The target is the DjlA N-terminal domain of a co-chaperone protein from Rhodobacterales. The site is a mostly helical surface, where hydrophobic side chains lie among charged and polar ones, with short loops alongside.

Target sequence: MLTSLFKKLTNSNETPLSTSDTSLALAVLMVRIARSDDDYDSVEIDQIDTVISQHFKLSATDAKQIRTQAEELEKVAPDTVRFTRTIKDGVPFEDRVGIVKALWSVVLADGARDENEDGFMRLVANLLGVNDRDSAFARQEAQAAQS

Starting binder, a 94-residue minibinder: QEVYKLSLIEEDENYDNGESSDYKLALYGVIEKDNKTYELFIFQDIDSGKYKAIVFPIGSPLYESDELPKTLEDAKKALVKLLKEKANIELEIQ

Modelled complex:
């Protein structure tokens, strides 16, 4: 079942067709990673949009809208656990490694990985139940795809 | 000297799909000081049983404890020490 975060933010008596809670939760985590070193620029923004579009099979316009919503939500939602719990509730484990790979692709986008991003990635992978070995493999796959 | 008290202390993450998780979340909390938010974690390594404390100031790099104590009580002390050292926040955990 989707988390209470989306229920709190979606204050509607009817449920219109909307973006998946999972896509928004992933976008928030990607934005948080990208902002973690004060260097949130067009390279990372483009990568976030690409990941959302490819992973959830969304148009470029819809991906940008989700990222924009995620930017605003990231500012006001203090706890990372809310978003990782949303993903765990909505994504079977076999697909969570793909989520971790998607996060690594954002980390690797500008080519300059640092200790802060490694720490955050270990934290998020742990909260998603993805062990260090599978996270390292996901990183290798994300790195190989960058060219 | 302000002393902060943790409002949410423990979360159980036993809902993993089988054997993939290396860690269990033993303690989670959120505190705010001066319009800055800090997420606080204690993880337990499932194989070794040792704990690791983490302080995550939102929007900034996170910090991990150097020590990996074998008890939750010592992990709480490590978390309190880490938060004091990195953020100058006095924390009381009950």
């Amino acid at each position: 079942m989707l988390t209470s975060l989306f229920k709190k933010l979606t204050n509607s008596n009817e449920t219109p067709l909307s973006t998946s809670d999972t896509s928004l939760a992933l976008a928030v985590l990607m934005v948080r990673i990208a902002r973690s070193d004060d260097d949130y620029d067009s390279v990372e923004i483009d990568q976030i949009d690409t990941v959302i579009s490819q992973h959830f099979k969304l148009s470029a316009t819809d991906a940008k809208q989700i990222r924009t919503q995620a930017e605003e939500l990231e500012k006001v939602a203090p706890d990372t656990v809310r978003f990782t719990r949303t993903i765990k509730d909505g994504v079977p484990f076999e697909d969570r490694v793909g989520i971790v790979k998607a996060l690594w692709s954002v980390v690797l986008a500008d080519g300059a990985r640092d200790e802060n991003e490694d720490g955050f990635m270990r934290l998020v992978a742990n909260l998603l139940g993805v062990n260090d070995r599978d996270s390292a493999f996901a990183r290798q796959e994300a790195q190989a795809a960058q060219s | 000297q302000e002393v902060y008290k943790l409002s949410l202390i423990e979360e159980d993450e036993n809902y993993d799909n089988g054997e993939s998780s290396d860690y269990k979340l033993a303690l989670y909390g959120v505190i705010e000081k001066d319009n800055k938010t800090y997420e606080l974690f204690i993880f337990q390594d499932i194989d070794s049983g040792k704990y690791k404390a983490i302080v995550f100031p939102i929007g900034s790099p996170l910090y991990e404890s150097d020590e990996l104590p074998k008890t939750l009580e010592d992990a709480k002390k490590a978390l309190v020490k880490l938060l004091k050292e990195k953020a100058n926040i006095e924390l009381e955990i009950q």

Every structure here is computed, and every effect on binding is a judgment from how a prediction model scores the interface, with nothing measured.

At the start, the binder lays its strands across target Pro78 to Val81 and the Leu123 and Leu127 patch, while a long loop reaches toward target Arg85 and Lys88.

We begin with Tyr28→His, on the binder's second strand, where the tyrosine rests against target Asp79 and Val81. This design is predicted to bind more tightly and becomes the current lead. Histidine keeps the Val81 contact, and binder Val30 now meets Asp79. A smaller polar ring may fit this partly charged edge better.

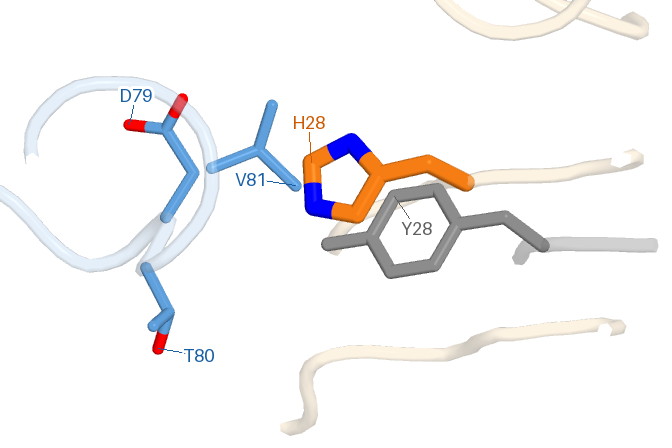
Tyr28→His beside target Asp79, Thr80 and Val81, with the old side chain gray, the new one orange and target residues blue. Each close-up shows one of several predicted models, with close polar atoms joined by dashes; the text counts only contacts that most of the models share.

Next comes Pro61→Lys, at a loop proline touching target Asn116. The replacement is predicted to strengthen binding, so we carry it forward. Lysine still touches Asn116, although binder Val30 and Leu62 each lose a contact. Its positive charge may suit the nearby target Glu115.

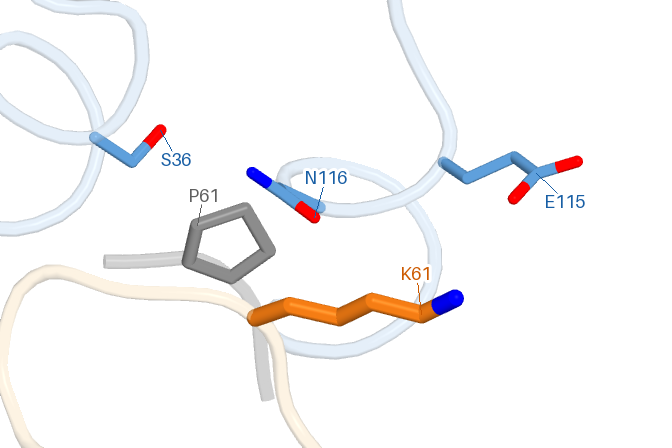
Pro61→Lys with target Ser36, Glu115 and Asn116.

In the long loop, Asp16→Ser changes a residue whose backbone hydrogen-bonds to target Lys88. The design is inferior by the score. Serine holds no lasting contact. It has the same backbone atoms, so the aspartate side chain probably helps position the loop, perhaps through attraction to the lysine.

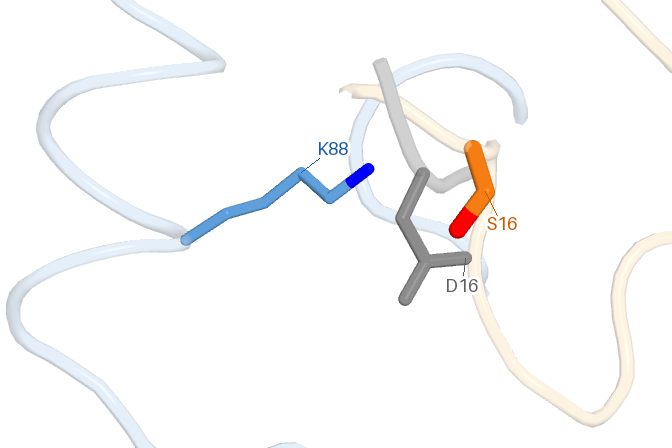
Asp16→Ser with target Lys88.

On the third strand, Phe41→Thr replaces a ring lying against target Val81, Leu123 and Leu127. Binding is predicted to weaken greatly. Threonine only grazes Leu123, and is presumably too short and polar to cover this hydrophobic patch.

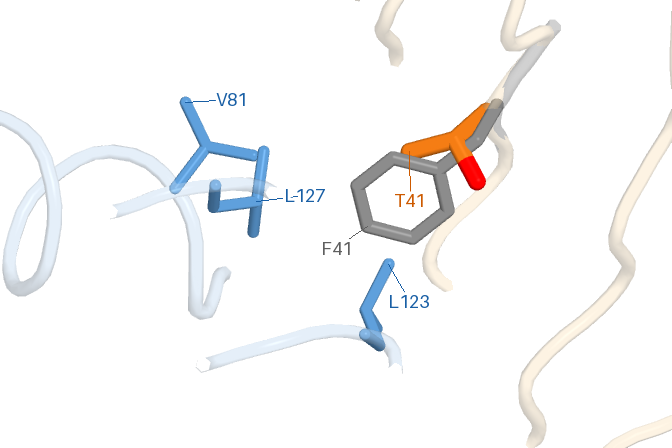
Phe41→Thr with target Val81, Leu123 and Leu127.

Lys61→Glu reverses the charge of the residue touching target Asn116. This is predicted to diminish binding, and lysine stays. Glutamate also touches Asn116, so the likelier difference is electrostatic, with an acid now close to target Glu115.

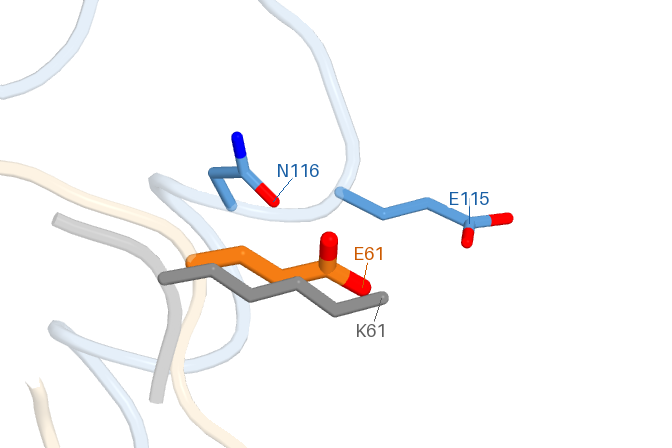
Lys61→Glu with target Glu115 and Asn116.

With Asp16→Pro, we return to the backbone hydrogen bond with target Lys88. The replacement is predicted to destabilize the complex. Proline merely brushes Lys88, which now bonds to the backbone of binder Asn14. Like serine, it removes a charge that may hold the loop in place.

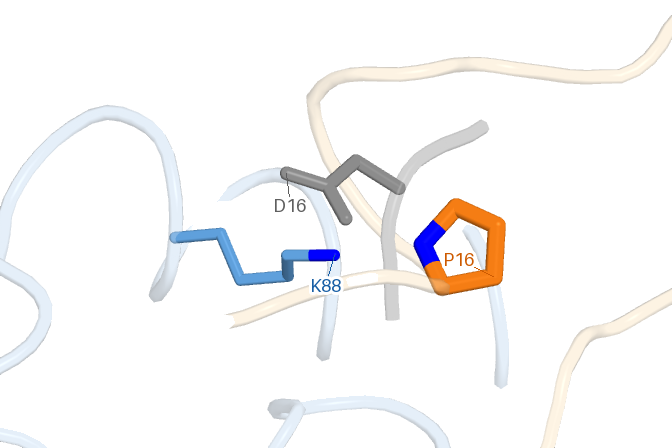
Asp16→Pro near target Lys88, with the old binder overlaid on the new pose.

Now consider His28→Leu. In the current lead's model, the histidine touches both target Asp79 and Val81. The leucine design is predicted to bind more weakly. Only the Val81 contact survives, plausibly because a purely hydrocarbon side chain is a poor neighbor for aspartate.

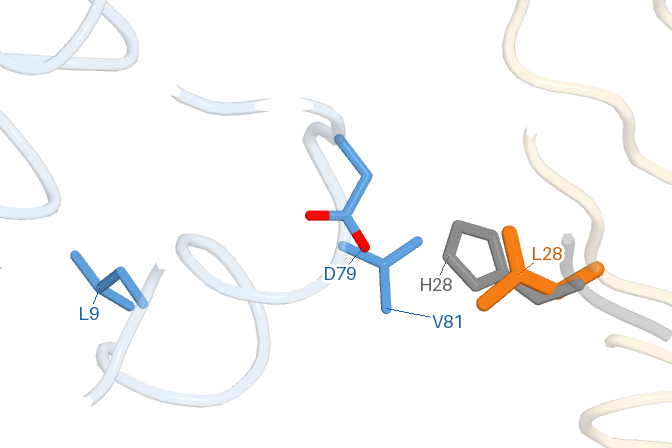
His28→Leu with target Leu9, Asp79 and Val81.

Tyr23→Lys alters a second-strand residue that leans on target Asn126. It is predicted to boost binding, and this design becomes the current lead. Lysine keeps Asn126 and adds a salt bridge to target Asp132. That acid also lies near binder Asp22, so a positive charge may ease their repulsion. In the long loop, binder Glu13 and Tyr15 gain backbone hydrogen bonds to target Lys88.

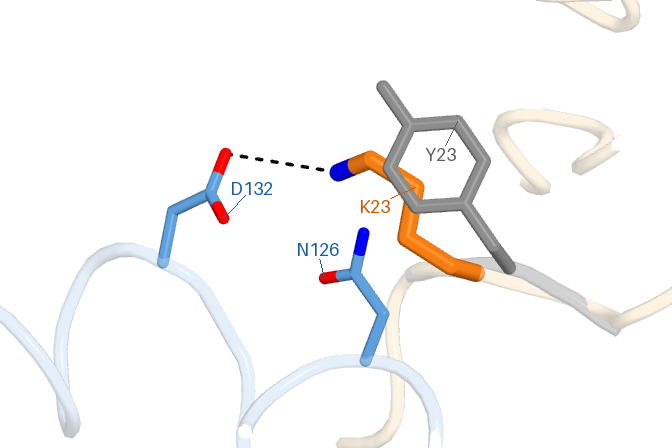
Tyr23→Lys with target Asn126 and Asp132.

On the fourth strand, Phe56→Lys replaces a ring nestled against target Arg32 and Phe120. The design is far inferior by the score. Lysine retains Phe120 but loses Arg32, and the long loop's salt bridges rearrange. An aromatic face can interact favorably with arginine, whereas another positive charge would likely repel it.

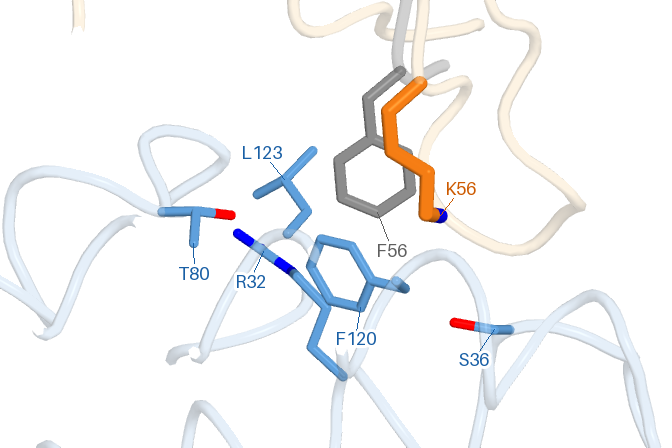
Phe56→Lys with target Arg32, Ser36, Thr80, Phe120 and Leu123.

Thr37→Phe enlarges the third-strand residue in contact with target Pro78. Binding is predicted to weaken. The ring touches that same proline, while binder Asp16 and Asn17 lose hydrogen bonds to target Arg96 and Lys88, respectively. The bulk may shift the binder, though the local contacts offer no clear explanation.

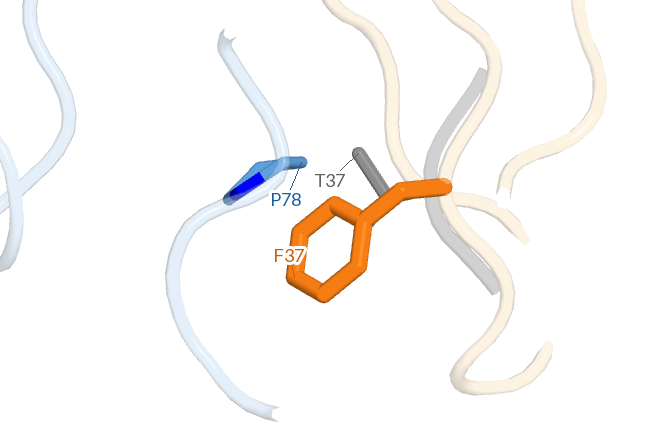
Thr37→Phe with target Pro78.

Ile58→Val trims one carbon from a loop residue that sits against target Arg32. This design is predicted to bind more weakly. Valine makes only glancing contact with Arg32 and Pro78, suggesting that isoleucine's extra reach matters.

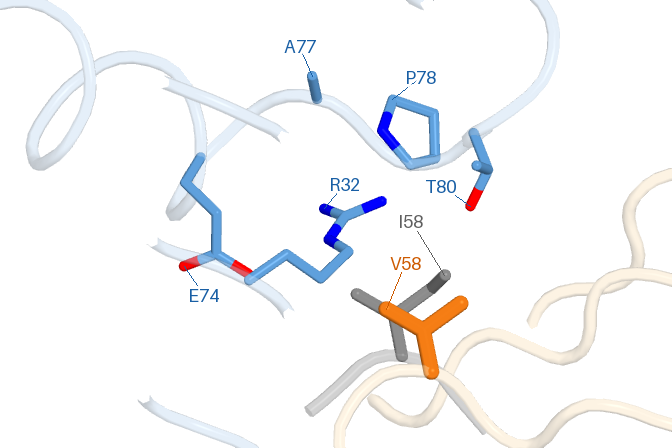
Ile58→Val with target Arg32, Glu74, Ala77, Pro78 and Thr80.

Back in the long loop, Asn14→Asp puts a charge on a residue that only skims target Lys88. The replacement is predicted to diminish binding. Aspartate finds no stable partner, and binder Glu11 and Glu13 lose their salt bridges to target Arg85, which pairs with binder Asp12 instead. The effect seems to come through the loop's arrangement.

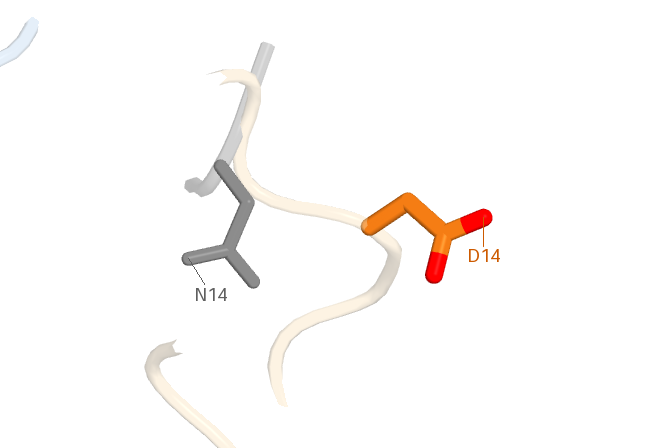
Asn14→Asp, with the old binder overlaid on the new pose and no target residue close enough to draw.

His28→Leu now appears in the lead carrying Lys23, where histidine again touches target Asp79 and Val81. It is predicted to destabilize the complex severely. Leucine keeps only Val81, binder Glu11 loses its salt bridge to target Arg85, and binder Glu13 loses contacts with Val81 and Lys88. The small polar ring may support the long loop's placement as well as suiting Asp79.

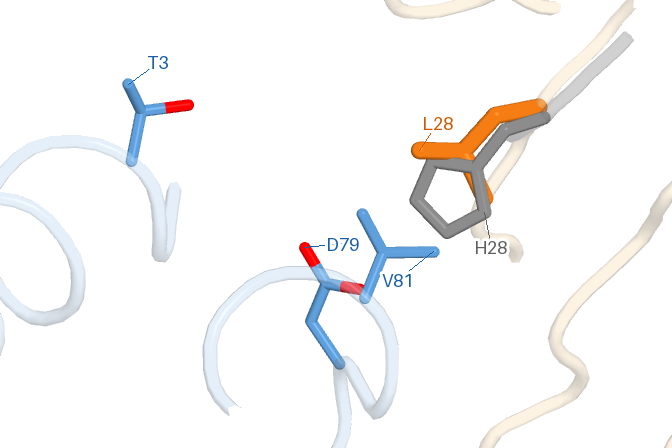
His28→Leu with target Thr3, Asp79 and Val81.

Tyr15→Gln replaces a loop residue that lies against target Arg85 and Lys88 and hydrogen-bonds with both, as well as with Asp89. The design is inferior by the score. Glutamine maintains none of this, and neighboring Glu13 and Asp16 lose contacts too. Tyrosine probably anchors the loop by combining a broad ring with a hydrogen-bonding tip.

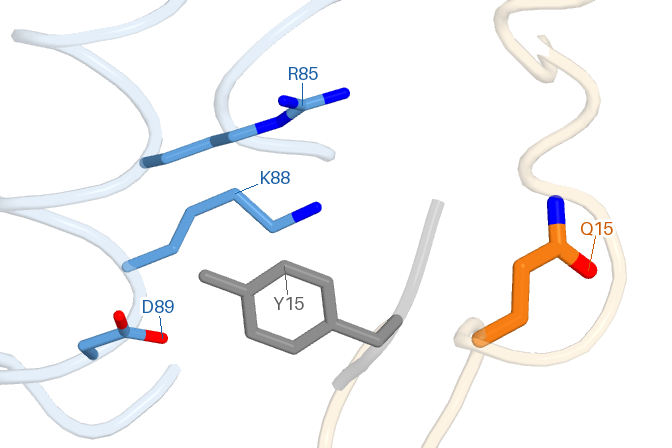
Tyr15→Gln with target Arg85, Lys88 and Asp89.

Asn14→Ser shortens the residue in faint contact with target Lys88. It is predicted to weaken binding. Serine touches Lys88 just as lightly, but binder Glu13 loses target Val81 and binder Tyr15 loses part of its hold on Arg85 and Lys88. As with aspartate, the neighbors are disturbed, so asparagine may help shape the loop.

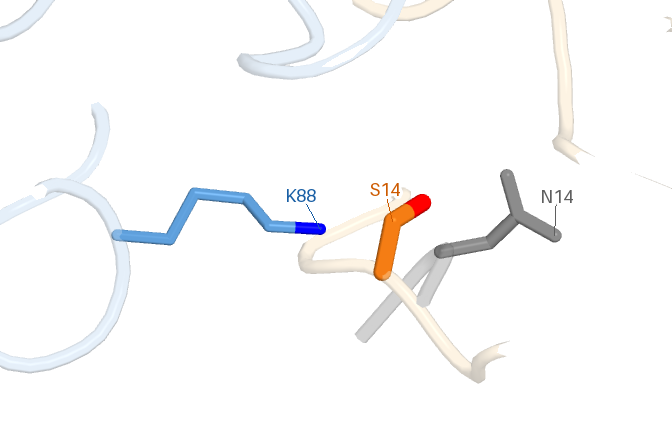
Asn14→Ser with target Lys88.

Ser20→Leu changes a loop residue whose backbone hydrogen-bonds to target Asn131. The design is predicted to bind more weakly. Leucine makes no persistent contact, and binder Tyr15, Asp16 and Asp22 each lose a hydrogen bond to the target. This stretch may need a small polar residue to keep its path.

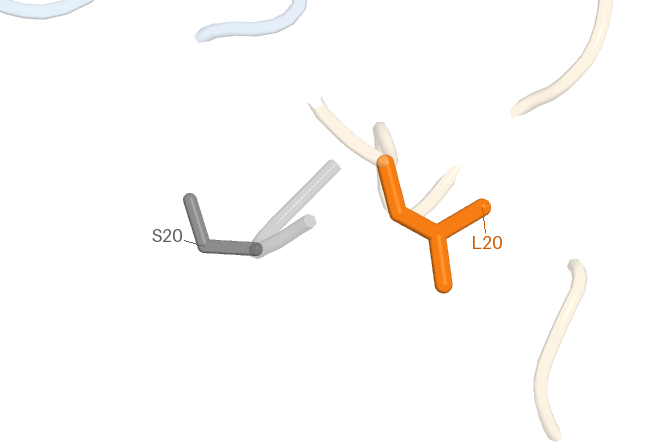
Ser20→Leu, with the old binder overlaid on the new pose and no target residue near enough to show.

The best design overall therefore carries Tyr28→His, Pro61→Lys and Tyr23→Lys. It is predicted to bind far more tightly than the start, and its interface is modelled with confidence.

Final binder sequence: QEVYKLSLIEEDENYDNGESSDKKLALHGVIEKDNKTYELFIFQDIDSGKYKAIVFPIGSKLYESDELPKTLEDAKKALVKLLKEKANIELEIQ

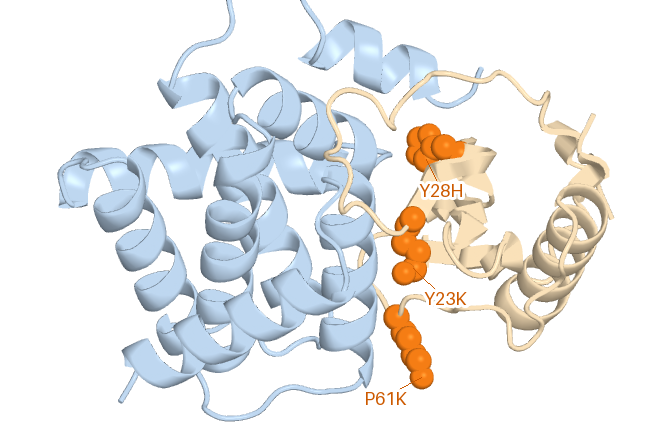
The whole final complex, with the target pale blue, the binder pale orange and the side chains that differ from the start as orange spheres.

So what does this target want? The predictions favor a hydrophobic core, with binder Phe41 over target Leu123 and Leu127, Phe56 against target Arg32 and Phe120, and Ile58 reaching Arg32. Binder Phe43 and Leu62 also cover Leu123, and Glu39 hydrogen-bonds to target Thr80, though these positions remain untested.

Around that core, the predictions favor matching the target's acids: binder Lys23 for Asp132, Lys61 near Glu115, and the small polar ring of His28 beside Asp79 and Val81. In the long loop, they favor keeping Tyr15 against target Arg85, Lys88 and Asp89, with Asn14, Asp16 and Ser20 apparently supporting the loop's shape.

They argue most strongly against a small polar residue at binder position 41, a positive charge at 56 and leucine at 28. They also disfavor an acid at 61, a shorter side chain at 58, and added bulk at 20 or 37.